# Fitting a minibinder to a tyrosine-type recombinase/integrase

How does a small helical protein grip a surface where charged side chains are interspersed with alanine, glycine and tyrosine? Charges and polar groups give up water on binding and need partners in return, while nonpolar surfaces need a close fit. That is the problem posed by this site on a tyrosine-type recombinase/integrase from Enterobacteriaceae.

Target sequence, possibly a single domain: EKKEAQAENSGAYTFETIAREWHASNKRWSEDHRSRVLRYLELYIFPHIGSSDIRQLKTSHLLAPIKKVDASGKHDVAQRLQQRVTAIMRYAVQNDYIDSNPASDMAGALSTTKARHSPALPSSRYPE

Starting binder, 84 residues: GSPELIKLLKELLKLARGNKDIRRLITIIIIMIRQGNVKYYKKQVLKFLKLVKKALKNHKGSKNYKKMIKILKRIEKKLKKENQ

All structures and binding changes here come from computer prediction, and none is measured. Each step alters the reference, meaning the best design so far, and replacements are dropped unless described as kept.

## M32L and L51M

Do M32L and L51M cost anything in binding?

Prediction: Yes, binding weakens. Binder M32 grazes target R20 and A24, and binder L51 grazes target S10 and T17. The variant has no reliable placement, leaving the cause unclear.

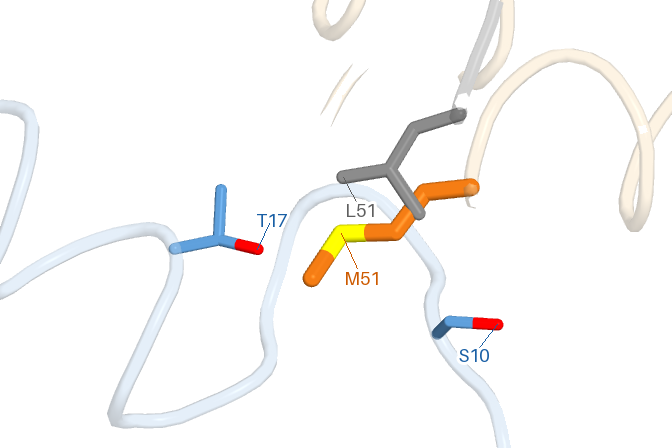
L51M near target S10 and T17, with the old side chain gray, the new one orange and target residues blue. The close-ups each come from a single predicted structure, whose polar contacts are dashed; a bond that most other predictions lack is treated as absent in the text.

## K47F

With K47F, is the complex more or less stable?

Prediction: Much more stable. K47, on binder helix 3, forms a salt bridge with target E16 but lies near the positive R20. Phenylalanine packs against E16, T17 and R20, probably relieving repulsion while covering their nonpolar portions. Binder D21 also gains a hydrogen bond to target Y13. K47F is kept in the new reference.

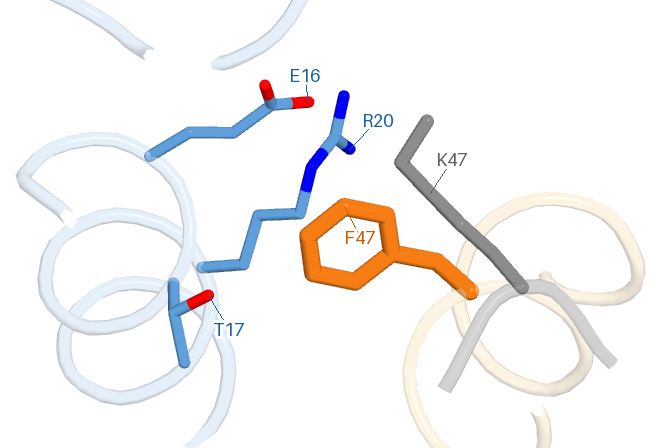
K47F beside target E16, T17 and R20.

## Q44K and F48H

Does the variant with Q44K and F48H bind better or worse than the reference?

Prediction: Far worse. Binder Q44 hydrogen-bonds to target R20, and binder F48 rests on T17 and R20. No dependable pose remains. A positive charge near R20 or a smaller, more polar ring could be responsible.

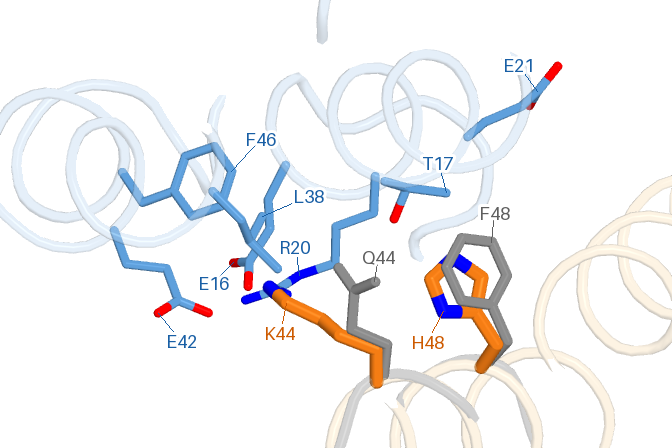
Q44K and F48H, laid onto the earlier pose, near target T17, R20 and L38.

## Y41L and F47H

Do Y41L and F47H damage binding?

Prediction: They do, severely, and the binder's placement becomes uncertain. Binder Y41 has no consistent target contact, whereas F47 covers target E16, T17 and R20. That makes histidine the likelier culprit, though the pairing prevents a verdict.

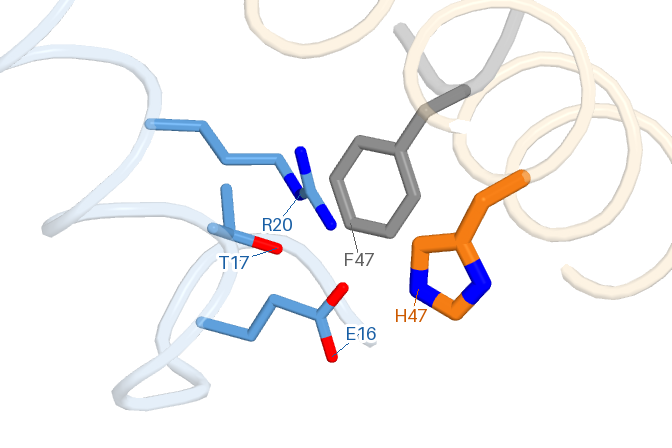
F47H beside target E16, T17 and R20.

## Q44D

Does Q44D cost anything in binding?

Prediction: No, binding holds about level. The binder's glutamine hydrogen-bonds to target R20 and touches L38. Aspartate instead makes a salt bridge with R20 and a hydrogen bond to H23, apparently an even trade.

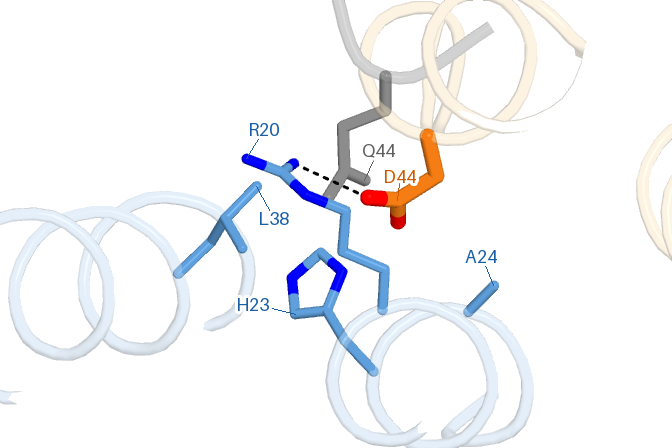
Q44D among target R20, H23, A24 and L38.

## Y40R and L51E

With Y40R and L51E, is the complex more or less stable?

Prediction: Much less stable. Binder Y40 lies against target E31, and binder L51 against G11 and T17. Neither charged replacement holds a contact, and the binder shifts. Lost packing at either position could explain the drop.

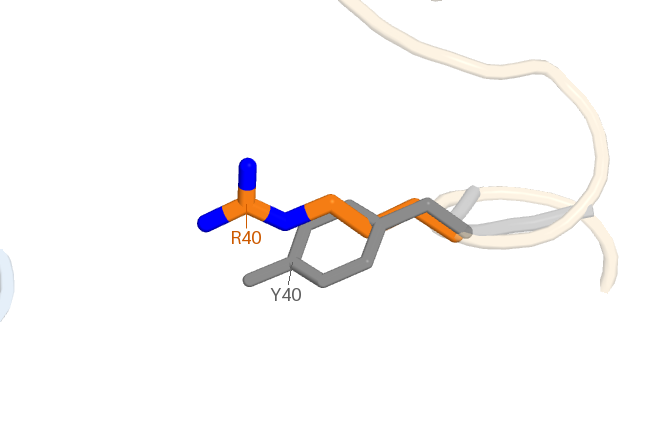
Y40R, with the old binder laid onto the new pose and no target residue close enough to draw.

## R24K

Does the R24K variant bind better or worse?

Prediction: Worse. R24, on binder helix 2, forms a salt bridge with target E21 and hydrogen-bonds to Y97 and the A12 backbone. Lysine retains the salt bridge and touches Y13 and Y97, but loses those hydrogen bonds. Arginine's broad, forked end seems to matter beyond its charge.

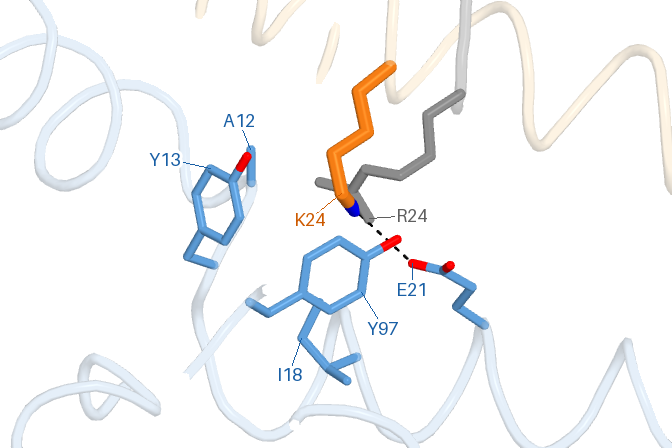
R24K among target A12, Y13, E21 and Y97.

## F48W

Does F48W damage binding?

Prediction: It does, severely. The binder's phenylalanine sits against target T17 and R20, while the tryptophan variant finds no credible pose. The larger ring may not fit against this helix.

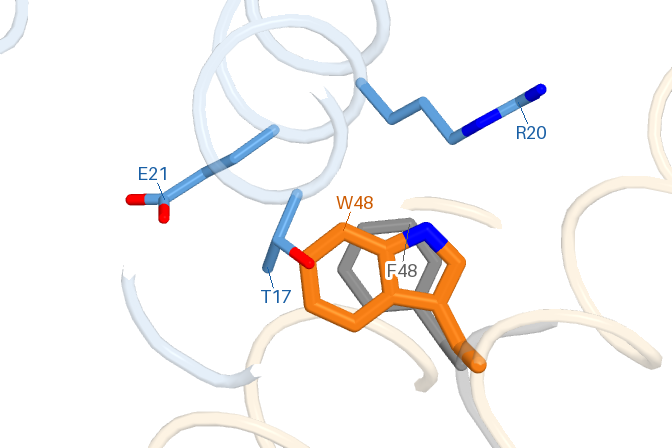
F48W beside target T17, R20 and E21.

## K54L

Does K54L cost anything in binding?

Prediction: No, binding is about unchanged. Binder K54 touches S10 in a target loop, and leucine makes no lasting contact, so that touch probably contributes little.

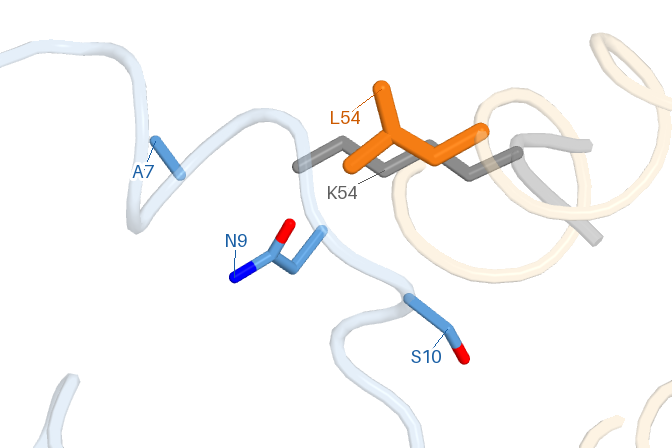
K54L near target A7, N9 and S10.

## L51F

With L51F, is the complex more or less stable?

Prediction: Much less stable. The binder's leucine meets target G11 and T17, while phenylalanine meets only G11. A rigid ring may be too bulky where the target's loop and helix come together.

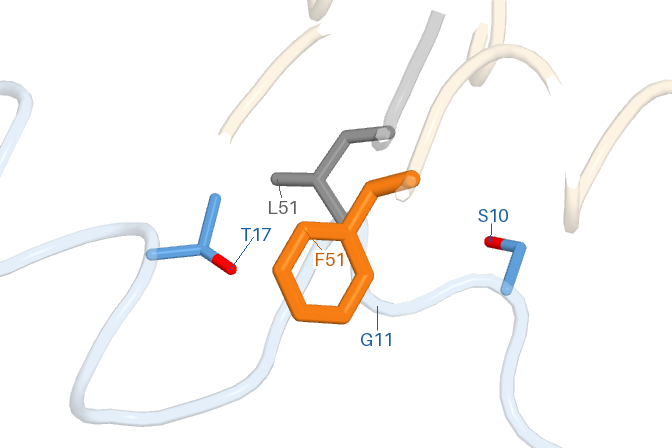
L51F near target S10, G11 and T17.

## R24F and Y40H

Does the variant with R24F and Y40H bind better or worse?

Prediction: Far worse, with no trustworthy pose. Phenylalanine cannot supply binder R24's bonds to target A12, E21 and Y97. Histidine also alters the ring that meets target E31, so either replacement may contribute.

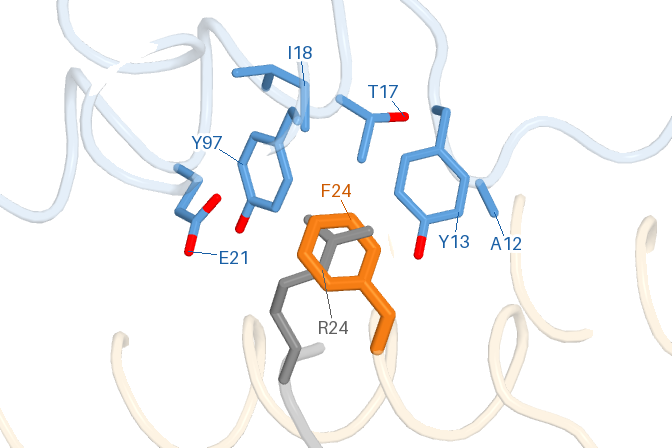
R24F near target A12, E21 and Y97.

## Q44F and F47Y

Do Q44F and F47Y damage binding?

Prediction: They do, severely, and the model cannot settle on a placement. Q44F removes a hydrogen-bond partner for target R20, while F47Y adds a hydroxyl to the ring covering E16, T17 and R20. Their effects cannot be separated.

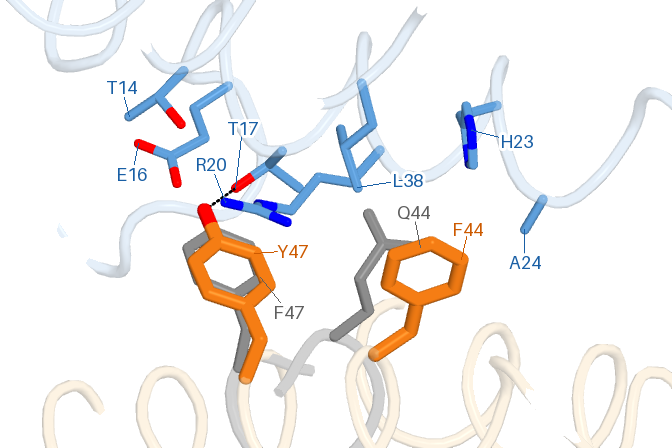
Q44F and F47Y near target E16, T17, R20 and L38.

## F47W and L51F

Do F47W and L51F cost anything in binding?

Prediction: Yes, a great deal, and the pose becomes unreliable. Both enlarge binder side chains that touch target T17, so crowding is plausible. L51F is already very costly alone, leaving tryptophan's effect unknown.

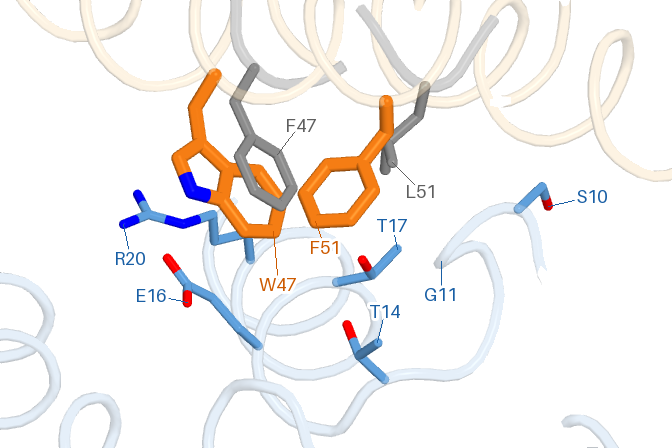
F47W and L51F near target G11, E16, T17 and R20.

## R24F and F48H

With R24F and F48H, is the complex more or less stable?

Prediction: Much less stable, with no convincing placement. The pair removes binder R24's polar bonds and the phenylalanine lying on target T17 and R20. Neither replacement is tested alone, so the blame stays unassigned.

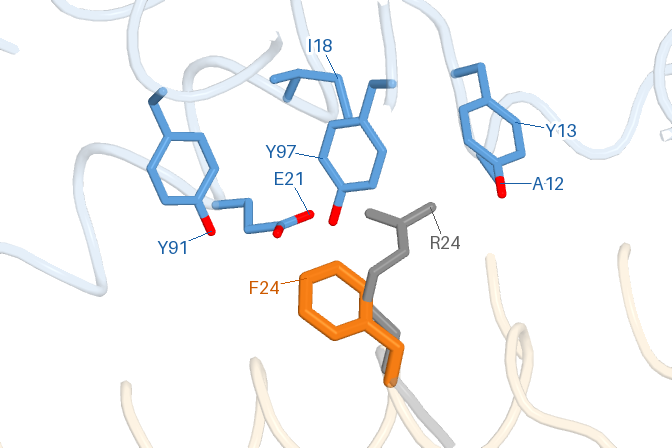
R24F, laid onto the earlier pose, near target A12, E21 and Y97.

## I31W

Does the I31W variant bind better or worse?

Prediction: Worse. Binder I31 has no regular contact in the reference. Tryptophan reaches target S25, but binder D21 loses Y13 and binder Q35 loses its hydrogen bond to the A24 backbone. The added bulk seems to unseat helix 2.

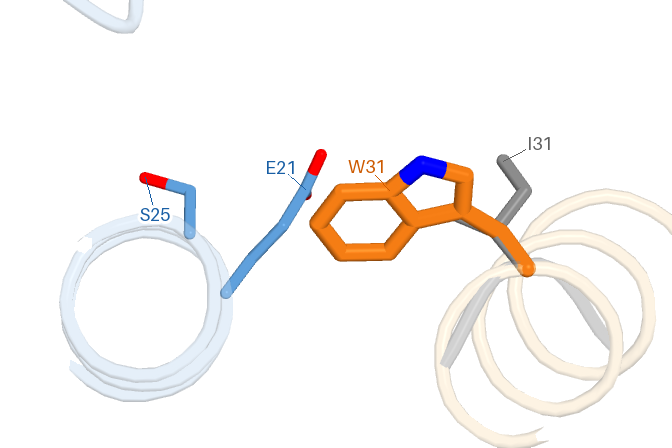
I31W near target E21 and S25, with the old binder laid onto the new pose.

## R24H

Does R24H damage binding?

Prediction: It does, severely. Histidine touches target Y13 and Y97 and hydrogen-bonds to E21, but the salt bridge and the hydrogen bonds to A12 and Y97 disappear. Binder D21 also loses Y13. Shorter and mostly neutral, histidine apparently lacks both the reach and the charge needed.

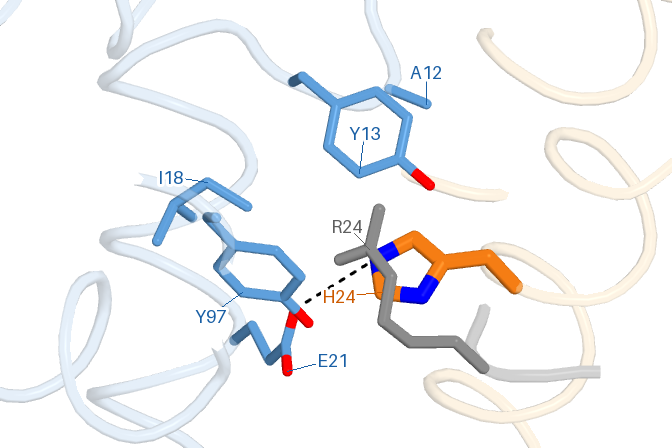
R24H among target A12, Y13, E21 and Y97.

## I28F and L51V

Do I28F and L51V cost anything in binding?

Prediction: No, binding improves greatly. Binder F28 lies against target E21, as isoleucine does, and binder V51 retains G11 while giving up T17. A broader face over E21 or less bulk beside the loop may help, but the contacts do not explain the gain, and neither replacement can claim it alone. Both are kept in the new reference.

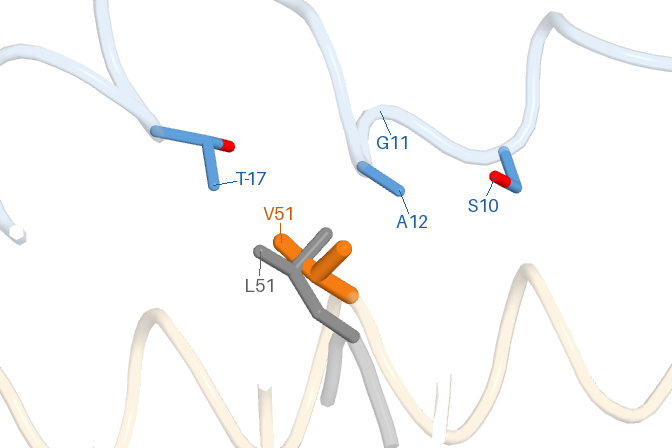
L51V near target S10, G11, A12 and T17.

## D21P and I31M

With D21P and I31M, is the complex more or less stable?

Prediction: Less stable. Binder D21 touches target A12 and hydrogen-bonds to Y13, whereas proline only meets N9. Binder M31 merely brushes target A24, S25 and K27. Losing the Y13 bond may matter, despite hydrogen bonds gained elsewhere, but neither replacement is isolated.

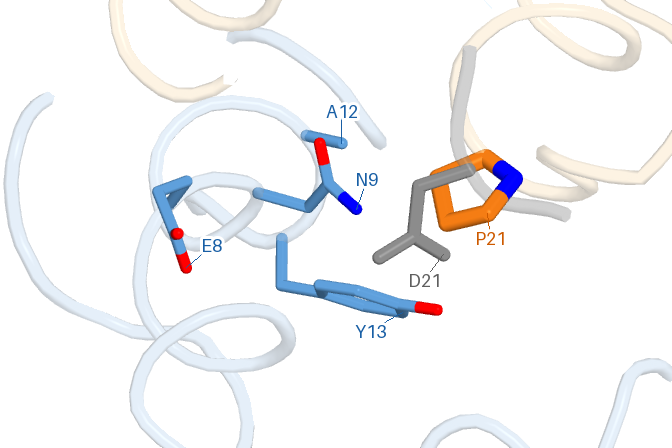
D21P near target N9, A12 and Y13.

## K43R and K54Q

Does the variant with K43R and K54Q bind better or worse?

Prediction: Neither, it is about the same. Binder R43 preserves lysine's salt bridge with target E42 but approaches the like-charged R20. Binder Q54 lets go of target S10, again suggesting a dispensable contact.

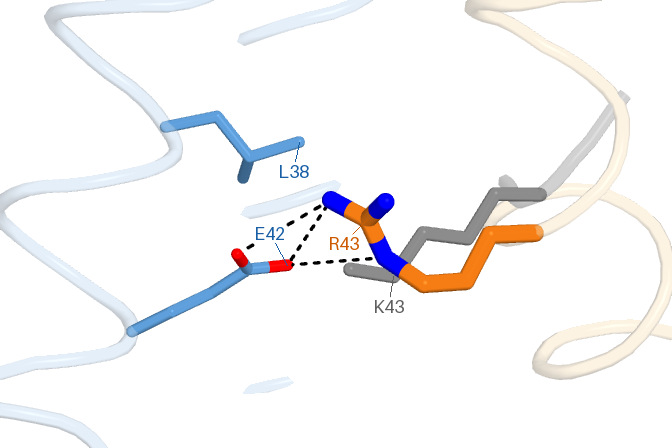
K43R near target L38 and E42.

## What does this target want from a binder?

The best design carries I28F, K47F and L51V. It is predicted to bind far better than the start, with a confidently modelled interface.

Final binder: GSPELIKLLKELLKLARGNKDIRRLITFIIIMIRQGNVKYYKKQVLFFLKVVKKALKNHKGSKNYKKMIKILKRIEKKLKKENQ

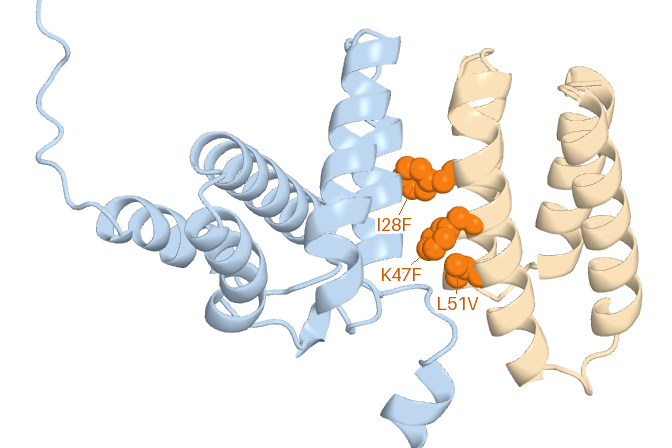
The final complex, with the target pale blue, the binder pale orange and the changed side chains as orange spheres.

On binder helix 3, the predictions favor phenylalanines at 47 and 48, covering the target helix around T17 and R20. They also favor valine at 51, beside target G11, together with phenylalanine at 28, over target E21.

On helix 2, they favor arginine at 24, which links target E21 to the A12 backbone and rests on Y97. Binder D21 and Q35 add hydrogen bonds to target Y13 and the A24 backbone, while binder Y40 meets target E31 and K43 pairs with E42. There is some latitude: binder position 44 accepts glutamine or aspartate, 43 appears to accept either lysine or arginine, and 54 tolerates leucine or glutamine.

The predictions argue against lysine at 47, lysine or histidine at 24, tryptophan at 31 or 48, and phenylalanine at 51. Histidine, tyrosine and tryptophan at 47 fare badly too, though only tested in pairs. Overall, they favor rings sized to fit the target's helix, beside an arginine that satisfies the neighboring polar groups.